Student: The target is a MarR-family transcriptional regulator from unclassified Pseudonocardia, and the binder is a 92-residue minibinder. Here are the two sequences.
Target sequence: MAEPAEHVRPSGDESLRLLCAVGRALDQELDDALQACGSEVEQWRVLGFVARGGATMSALAEHALLLAPRATKLVDRMTAANLVHRRPDAVDRRRVLVVATERGRAALAEWDAAAAGVLERYRDLLGPDAALFDDVLGRLQGATGRPGVPGQAGLVATER
Starting binder: GDDAFEEFRDEEVYDAAWDALYAAKDRDEEAFERKLERLLDVQEALLDRLRELAESGGDDEEFRAFAFYFAAFNINMEQFYPYYAEQRARRQ

Structure prediction before any mutation:
Amino acid sequence: MAEPAEHVRPSGDESLRLLCAVGRALDQELDDALQACGSEVEQWRVLGFVARGGATMSALAEHALLLAPRATKLVDRMTAANLVHRRPDAVDRRRVLVVATERGRAALAEWDAAAAGVLERYRDLLGPDAALFDDVLGRLQGATGRPGVPGQAGLVATER
Amino acid sequence: GDDAFEEFRDEEVYDAAWDALYAAKDRDEEAFERKLERLLDVQEALLDRLRELAESGGDDEEFRAFAFYFAAFNINMEQFYPYYAEQRARRQ
Repeated sequence: MAEPAEHVRPSGDESLRLLCAVGRALDQELDDALQACGSEVEQWRVLGFVARGGATMSALAEHALLLAPRATKLVDRMTAANLVHRRPDAVDRRRVLVVATERGRAALAEWDAAAAGVLERYRDLLGPDAALFDDVLGRLQGATGRPGVPGQAGLVATER
Repeated sequence: GDDAFEEFRDEEVYDAAWDALYAAKDRDEEAFERKLERLLDVQEALLDRLRELAESGGDDEEFRAFAFYFAAFNINMEQFYPYYAEQRARRQ
């Protein structure tokens, strides 16, 4: 009996609850792994993002799933630890970027190694469905993160 | 000219200055204070340039660009003041 409950499909409520539950569990597992090197998942996400070439505060906050005040507080703590600092954007002189320092890049390598086992385990659980999962998440993110999309407009209006 | 912030417009010079200040923070209190004082001079020069641009009624784009530069610089500077005060207290 491969799938006895297919006709009993939860509405969006059950699927959304499970999505949130899995997200929290992943965050906790990542936090646990990162604690061994004195870090945490939010800091790891921010540093990984800005190390690619710098980011505005709004962009890194969106990437790290943080509201603006929390992102600013976190980045200020990371600045005090010399993991990042602010730099004016040479190309767009109306922007300030948060960029990784040399110490930040070294720390990121350590944190990536600490997180690798958790990420690898989750990828193994998805198995052949990993590419499909990535595609589905990309579509969902696109619907919530784009200007002019109803979800995006609501997110901006609610001061995320 | 002899504008203290001109060399800091180079991103590599800018980044290295903050790295050097932080590296001195926990290793050499006198070097830290000297590097911080040098950066305070740059901060003052940036402010003077903003005043000059505002008084000339010049290019709003240039004024805005320096304002963003000044803001980024100030935020970075503010993160070091508690360590500076703490270092001085320990020496007494």
Every structure and ranking we discuss is computed, not measured, so an experiment could find different effects on binding. The first mutant is R64E, on the binder's helix 4. What happens when that positive side chain becomes a negative one?

Tutor: R64E ranks better than the starting design, so it becomes the incumbent. In the start, the binder's R64 makes only slight contact with the target's R94. E64 forms a salt bridge with that same arginine. The likely reason is charge: two positive groups repel each other, while glutamate and arginine attract.

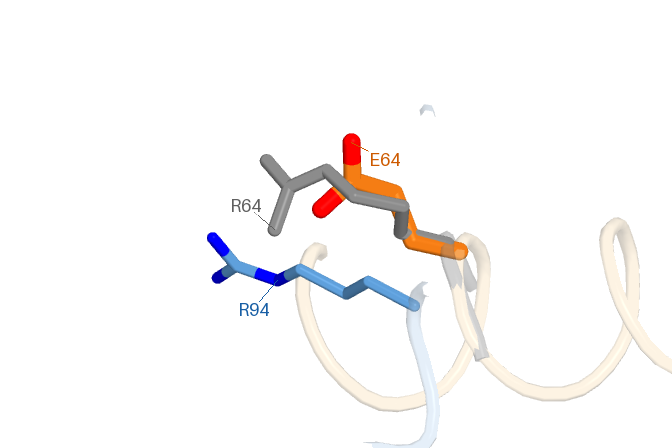
Binder mutation R64E beside the target's R94, with the old side chain in gray, the new one in orange and the target in blue. The close-ups each come from a single predicted structure, whose polar contacts are dashed; some don't hold up in repeat predictions, and the text doesn't count them.

Student: With E64 in place, the next mutant is W18F/A65H. W18 is on helix 2 and A65 is on helix 4, right after E64. How does the pair do?

Tutor: It ranks worse, and the incumbent stays. The binder's W18 lies against the target's H85, and F18 keeps only a trace of that contact. At the other site, both A65 and H65 rest against the target's R93, so the contact list shows little change there. Phenylalanine is smaller than tryptophan and probably covers H85 less well. Still, the mutations come together, so A65H may share the blame.

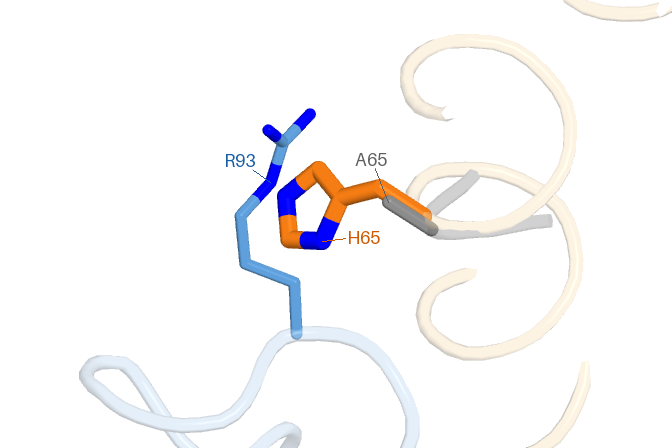
Binder mutation A65H beside the target's R93.

Student: Now F68A/F80Y, both on helix 4. One removes a large aromatic ring, and the other adds a hydroxyl to a ring. Is either a problem?

Tutor: Together they are predicted to be strongly deleterious, and the incumbent stays. The binder's F68 touches the target's R94, R95, V96 and R160, while F80 has no lasting contact with the target. The mutant's placement on the target is too uncertain to read, so we can't say what A68 or Y80 does there. It is tempting to blame the lost ring, but these contacts can't settle it.

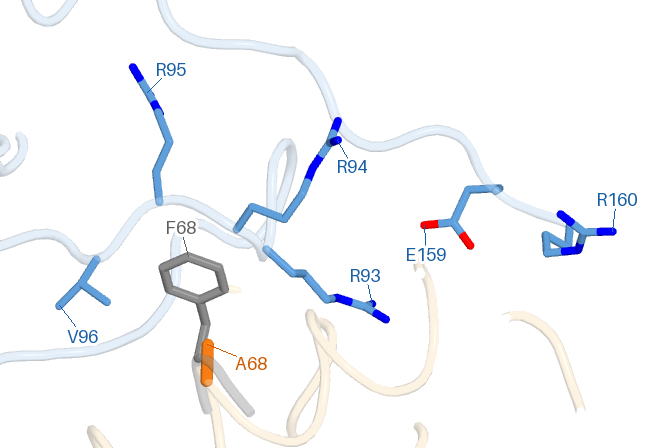
Binder mutation F68A near the target's R93, R94, R95, V96, E159 and R160.

Student: D15E is a single mutation on helix 2. The negative charge stays and the side chain just gets longer. Does that matter?

Tutor: Yes, it ranks far worse, and D15 stays in the incumbent. The binder's D15 hydrogen-bonds to the target's H85, rests against it, and forms a salt bridge with the target's R87. With E15, the model no longer settles on a dependable pose, so the new contacts can't be read. Since the charge is unchanged, the extra length is the likely trouble: a side chain that serves two partners at once may have little room to grow. And because this mutation is alone, the result belongs to it.

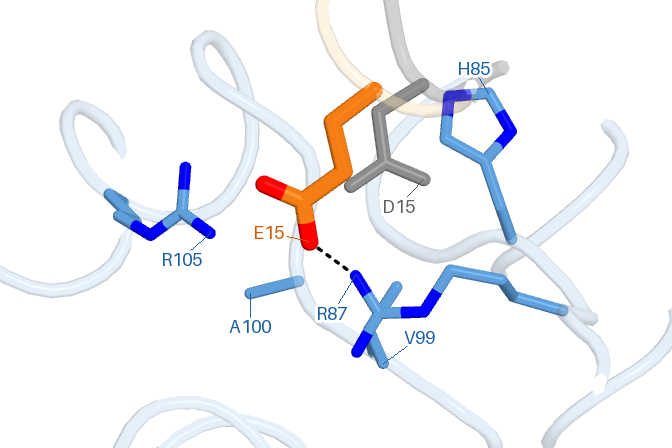
Binder mutation D15E near the target's H85, R87, V99, A100 and R105.

Student: F68A returns, this time with E78R, also on helix 4. Does the new partner change the picture?

Tutor: F68A/E78R ranks better and becomes the incumbent, now carrying R64E, F68A and E78R. A68 keeps contact with the target's R94 but gives up R95, V96 and R160. E78 had no steady target contact, whereas R78 forms a salt bridge with the target's D76. That attraction between opposite charges may be what helps, though neither mutation is tested alone. The result does show that losing the ring at 68 is tolerable in at least one setting.

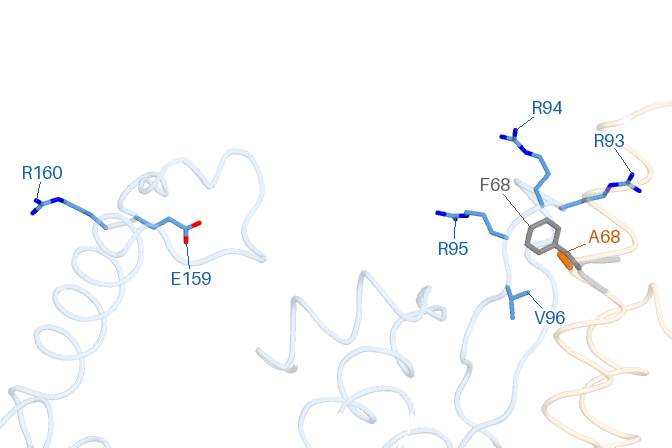
Binder mutation F68A near the target's R93, R94, R95, V96, E159 and R160, in the mutant that also carries E78R.

Student: Next is Y14F/E64Y. Y14 sits on helix 2, one residue before D15, and E64 is the glutamate we gained earlier. What do these two do?

Tutor: The pair is predicted to be highly deleterious, so the incumbent is unchanged. The binder's Y14 hydrogen-bonds to the backbone of the target's R86 and lies along R86, R87 and P88. F14 still touches R87 and P88 but loses both the hydrogen bond and the contact with R86. Y64 stays against the target's R94, without glutamate's negative charge. Elsewhere, the binder's E11 gains a hydrogen bond to the backbone of the target's A90, and D15 gains contact with R87, yet neither rescues the mutant. Phenylalanine has no hydroxyl to replace the lost hydrogen bond, which probably hurts, but E64Y could contribute too.

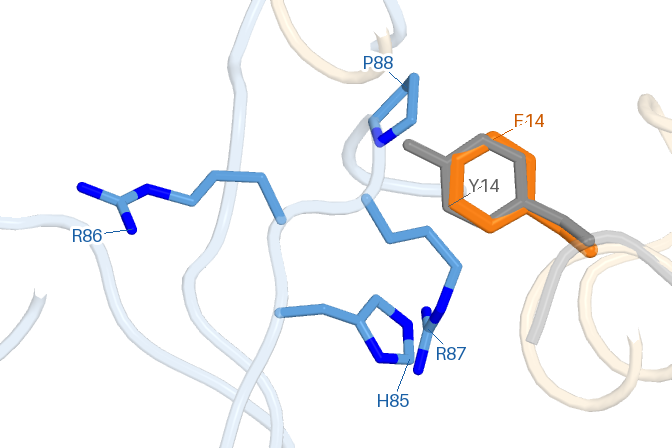
Binder mutation Y14F near the target's H85, R86, R87 and P88.

Student: E11W/Y22N changes both ends of the helix 2 contact surface. One mutation trades a charge for a large ring, and the other trades a ring for a small polar group. Which way does it go?

Tutor: Neither way. It is predicted to be neutral, and the incumbent is kept. The binder's E11 forms a salt bridge with the target's R87 and rests against it. W11 loses the salt bridge but touches both R87 and P88. Y22 lies against the target's N82, and N22 keeps that contact and adds a hydrogen bond to N82. Meanwhile the binder's Y14 loses its contact with P88. Gains and losses may simply cancel, and the pair doesn't show what each mutation does alone.

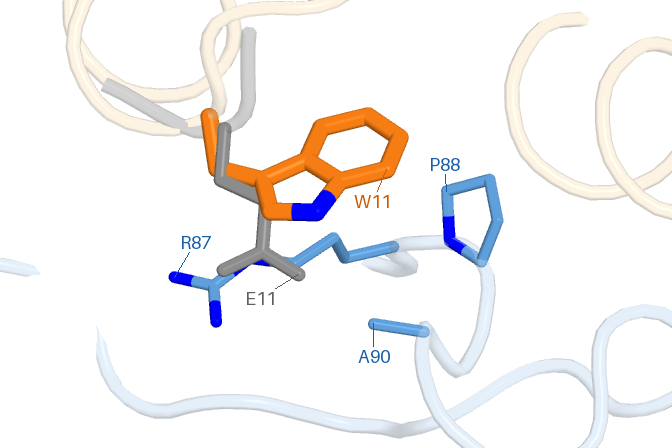
Binder mutation E11W near the target's R87, P88 and A90.

Student: E62L/E64Q removes two negative charges from the start of helix 4. Glutamine is nearly the same size as glutamate, so is that a mild change?

Tutor: Not by this prediction: the mutant ranks far worse, and the incumbent holds. The binder's E64 sits against the target's R94, while E62 has no steady target contact. The mutant has no pose firm enough to show what L62 or Q64 touches. Loss of charge opposite R94 is a plausible reason, in line with the gain from R64E, but E62L can't be cleared.

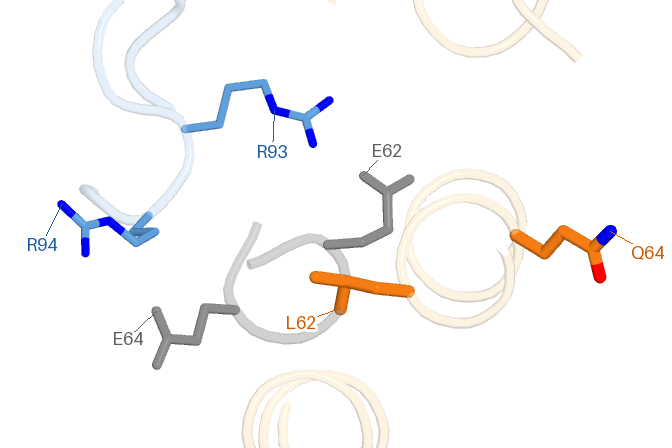
Binder mutations E64Q and E62L near the target's R93 and R94, with the mutant laid onto the earlier design's pose.

Student: Then comes L47R/F80Y. L47 is on helix 3, and F80Y we have met before, alongside F68A. Can positions with no steady target contact matter?

Tutor: Here they do: the mutant ranks better and becomes the incumbent, adding L47R and F80Y to the three earlier mutations. Neither residue has a steady target contact before or after. The only recorded change is that the binder's Y22 now also touches the target's A81. That doesn't really explain the gain, and the credit can't be divided. It does show that F80Y isn't harmful in every setting.

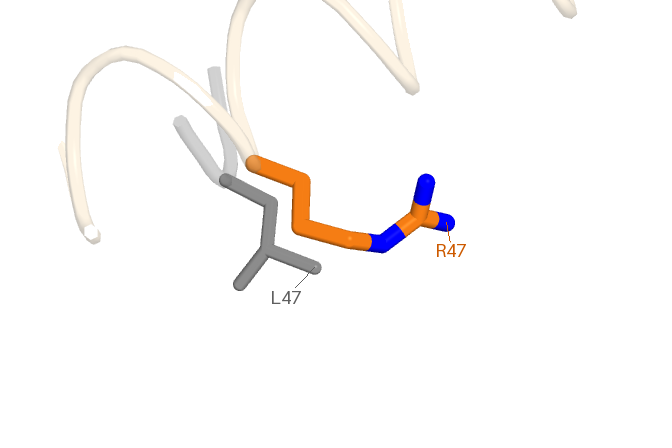
Binder mutation L47R on helix 3, with no target residue close enough to be drawn.

Student: D15E comes back with Q79A, a helix 4 mutation that removes a polar side chain. Does the newer background tolerate E15?

Tutor: No, D15E/Q79A ranks far worse, and the incumbent remains. D15 still has its hydrogen bond to the target's H85 and its salt bridge with R87. The binder's Q79 hydrogen-bonds to the backbone of the target's T79. The mutant's pose can't be trusted, so its contacts tell us nothing. The fall matches that of D15E alone, which makes the longer acid a likely cause, but the share due to Q79A is unknown.

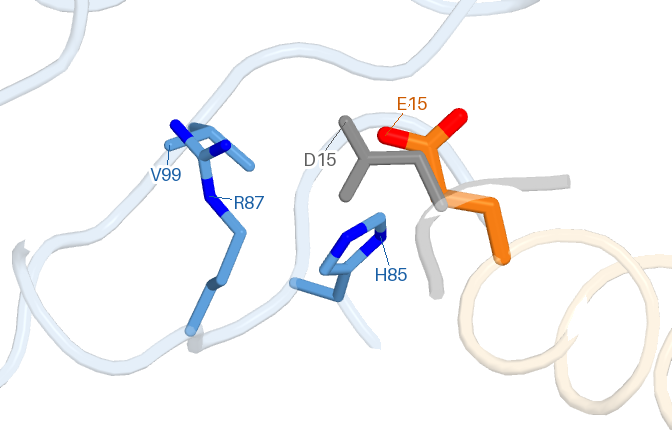
Binder mutation D15E near the target's H85, R87 and V99, in the mutant that also carries Q79A.

Student: Q79A also appears with Y69M, again on helix 4. Does losing that hydrogen bond show up here?

Tutor: Not in the ranking. Y69M/Q79A is predicted to be neutral, and neither mutation is carried forward. Both Y69 and M69 rest against the target's P88, so a flexible nonpolar side chain seems able to stand in for the ring. A79 loses the hydrogen bond to T79's backbone but touches the target's T79 and A80. The binder's R78 also ends up near the target's R86, a pairing of like charges. Small effects could be offsetting each other.

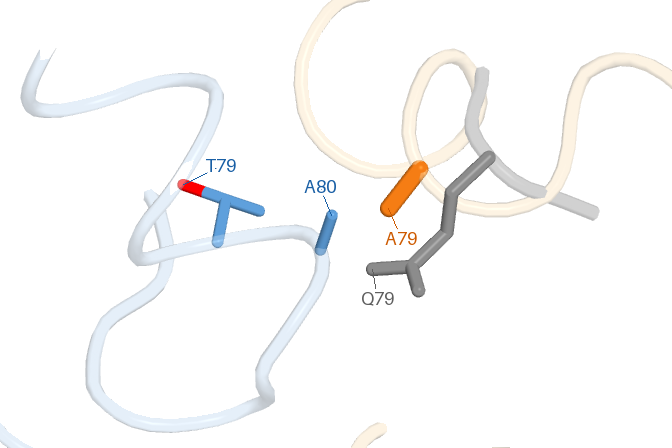
Binder mutation Q79A near the target's T79 and A80.

Student: D3E/V13L looks conservative. D3 is on helix 1, V13 is on helix 2 beside Y14, and each side chain just gets larger. Is it harmless?

Tutor: It is predicted to be strongly deleterious, and the incumbent stays. Neither position has a steady target contact, before or after. What changes is their neighbor: the binder's Y14 loses its contacts with the target's R86 and P88. The bulkier leucine next door might disturb Y14, but that is only an inference, and D3E is present as well.

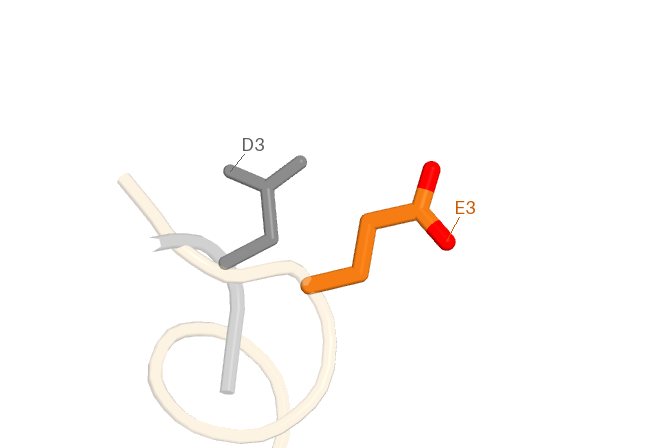
Binder mutation D3E on helix 1, with no target residue close enough to be drawn.

Student: V13L is tried again, now with Q79A in place of D3E. Does it fare any better?

Tutor: No, V13L/Q79A also ranks far worse, leaving the incumbent as it was. V13 makes no steady target contact, and Q79 has its hydrogen bond to T79's backbone. No reliable pose exists for the mutant, so the contacts can't explain the drop. Q79A was neutral beside Y69M, so suspicion falls on V13L, the mutation shared by two poor mutants. It has never been tested alone.

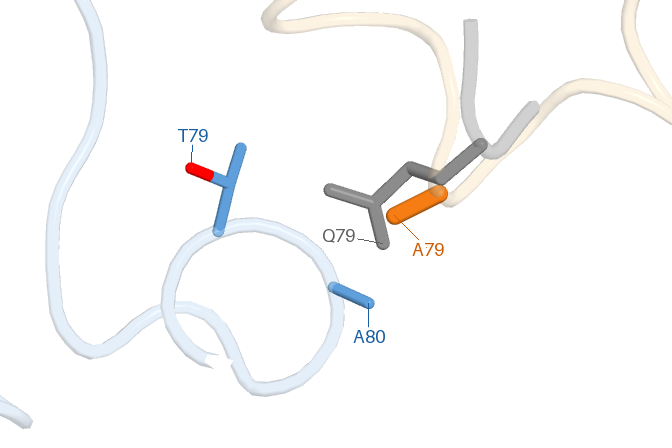
Binder mutation Q79A near the target's T79 and A80, with the V13L/Q79A mutant laid onto the earlier design's pose.

Student: R9K/D15E pairs a helix 1 mutation with the familiar one on helix 2. R9 sits near the target's R93. Could lysine ease that clash of charges?

Tutor: The mutant ranks far worse, so the incumbent keeps both R9 and D15. Lysine is positive too, so the swap wouldn't be expected to remove the repulsion from R93. The new pose is too uncertain to show where K9 or E15 lies. D15E has now fallen in every setting tried, once by itself, so it probably accounts for much of this result. R9K remains unjudged.

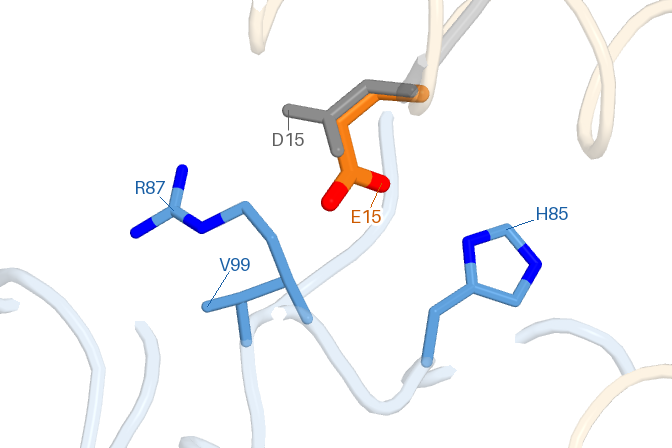
Binder mutation D15E near the target's H85, R87 and V99, in the mutant that also carries R9K.

Student: D19A/N76T touches helices 2 and 4. D19 lies near the target's E102, so alanine would remove a like charge. What about N76?

Tutor: The pair ranks far worse, and the incumbent stands. The binder's N76 hydrogen-bonds to the backbone of the target's R86 and rests against H85 and R86. Threonine is shorter and lacks the amide, so losing that anchor may outweigh any relief at D19. With no trustworthy pose for the mutant, this stays an inference, and the two effects aren't separated.

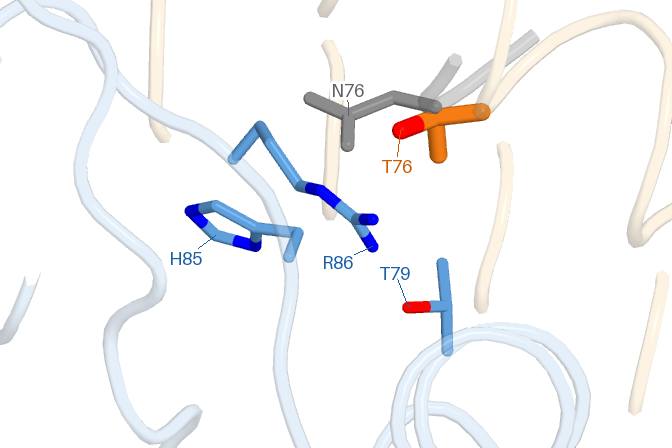
Binder mutation N76T near the target's T79, H85 and R86, with the mutant laid onto the earlier design's pose.

Student: So which design is best overall?

Tutor: The incumbent from L47R/F80Y, which carries R64E, F68A, E78R, L47R and F80Y. It is predicted to rank far better than the start, with a confidently modelled interface.
Final binder: GDDAFEEFRDEEVYDAAWDALYAAKDRDEEAFERKLERLLDVQEALRDRLRELAESGGDDEEFEAFAAYFAAFNINMRQYYPYYAEQRARRQ

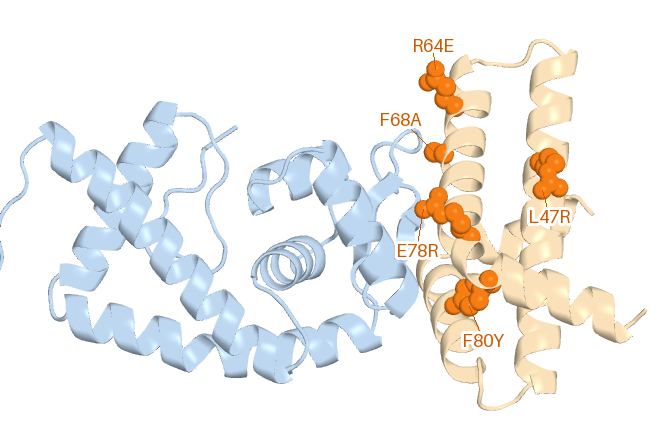
The whole final complex, with the target in pale blue, the binder in pale orange and the side chains that differ from the start as orange spheres.

Student: What does this target want from a binder?

Tutor: The predictions favor two binder helices gripping the target's H85 to P88 strand, with negative charge for its arginines. On helix 2, keep aspartate at 15: the longer glutamate fails alone and in both pairs. Position 14 favors tyrosine, whose hydroxyl can reach R86's backbone, and 18 seems to favor a broad ring against H85, though both lessons come from paired mutations. Position 11 looks more flexible, since tryptophan is neutral there alongside Y22N.

On helix 4, position 64 favors a negative side chain facing R94, and that is the best-supported gain because R64E was tested alone. Asparagine at 76 appears to be an anchor on R86's backbone, and arginine at 78 suits D76. Position 69 needs a nonpolar surface against P88, from either tyrosine or methionine. Alanine at 68 can work, but its record is mixed.

Avoid placing positive charge near R94, lengthening D15, or enlarging V13 without testing it alone. Distant positions deserve attention too, since L47R/F80Y helps for reasons the contacts don't reveal.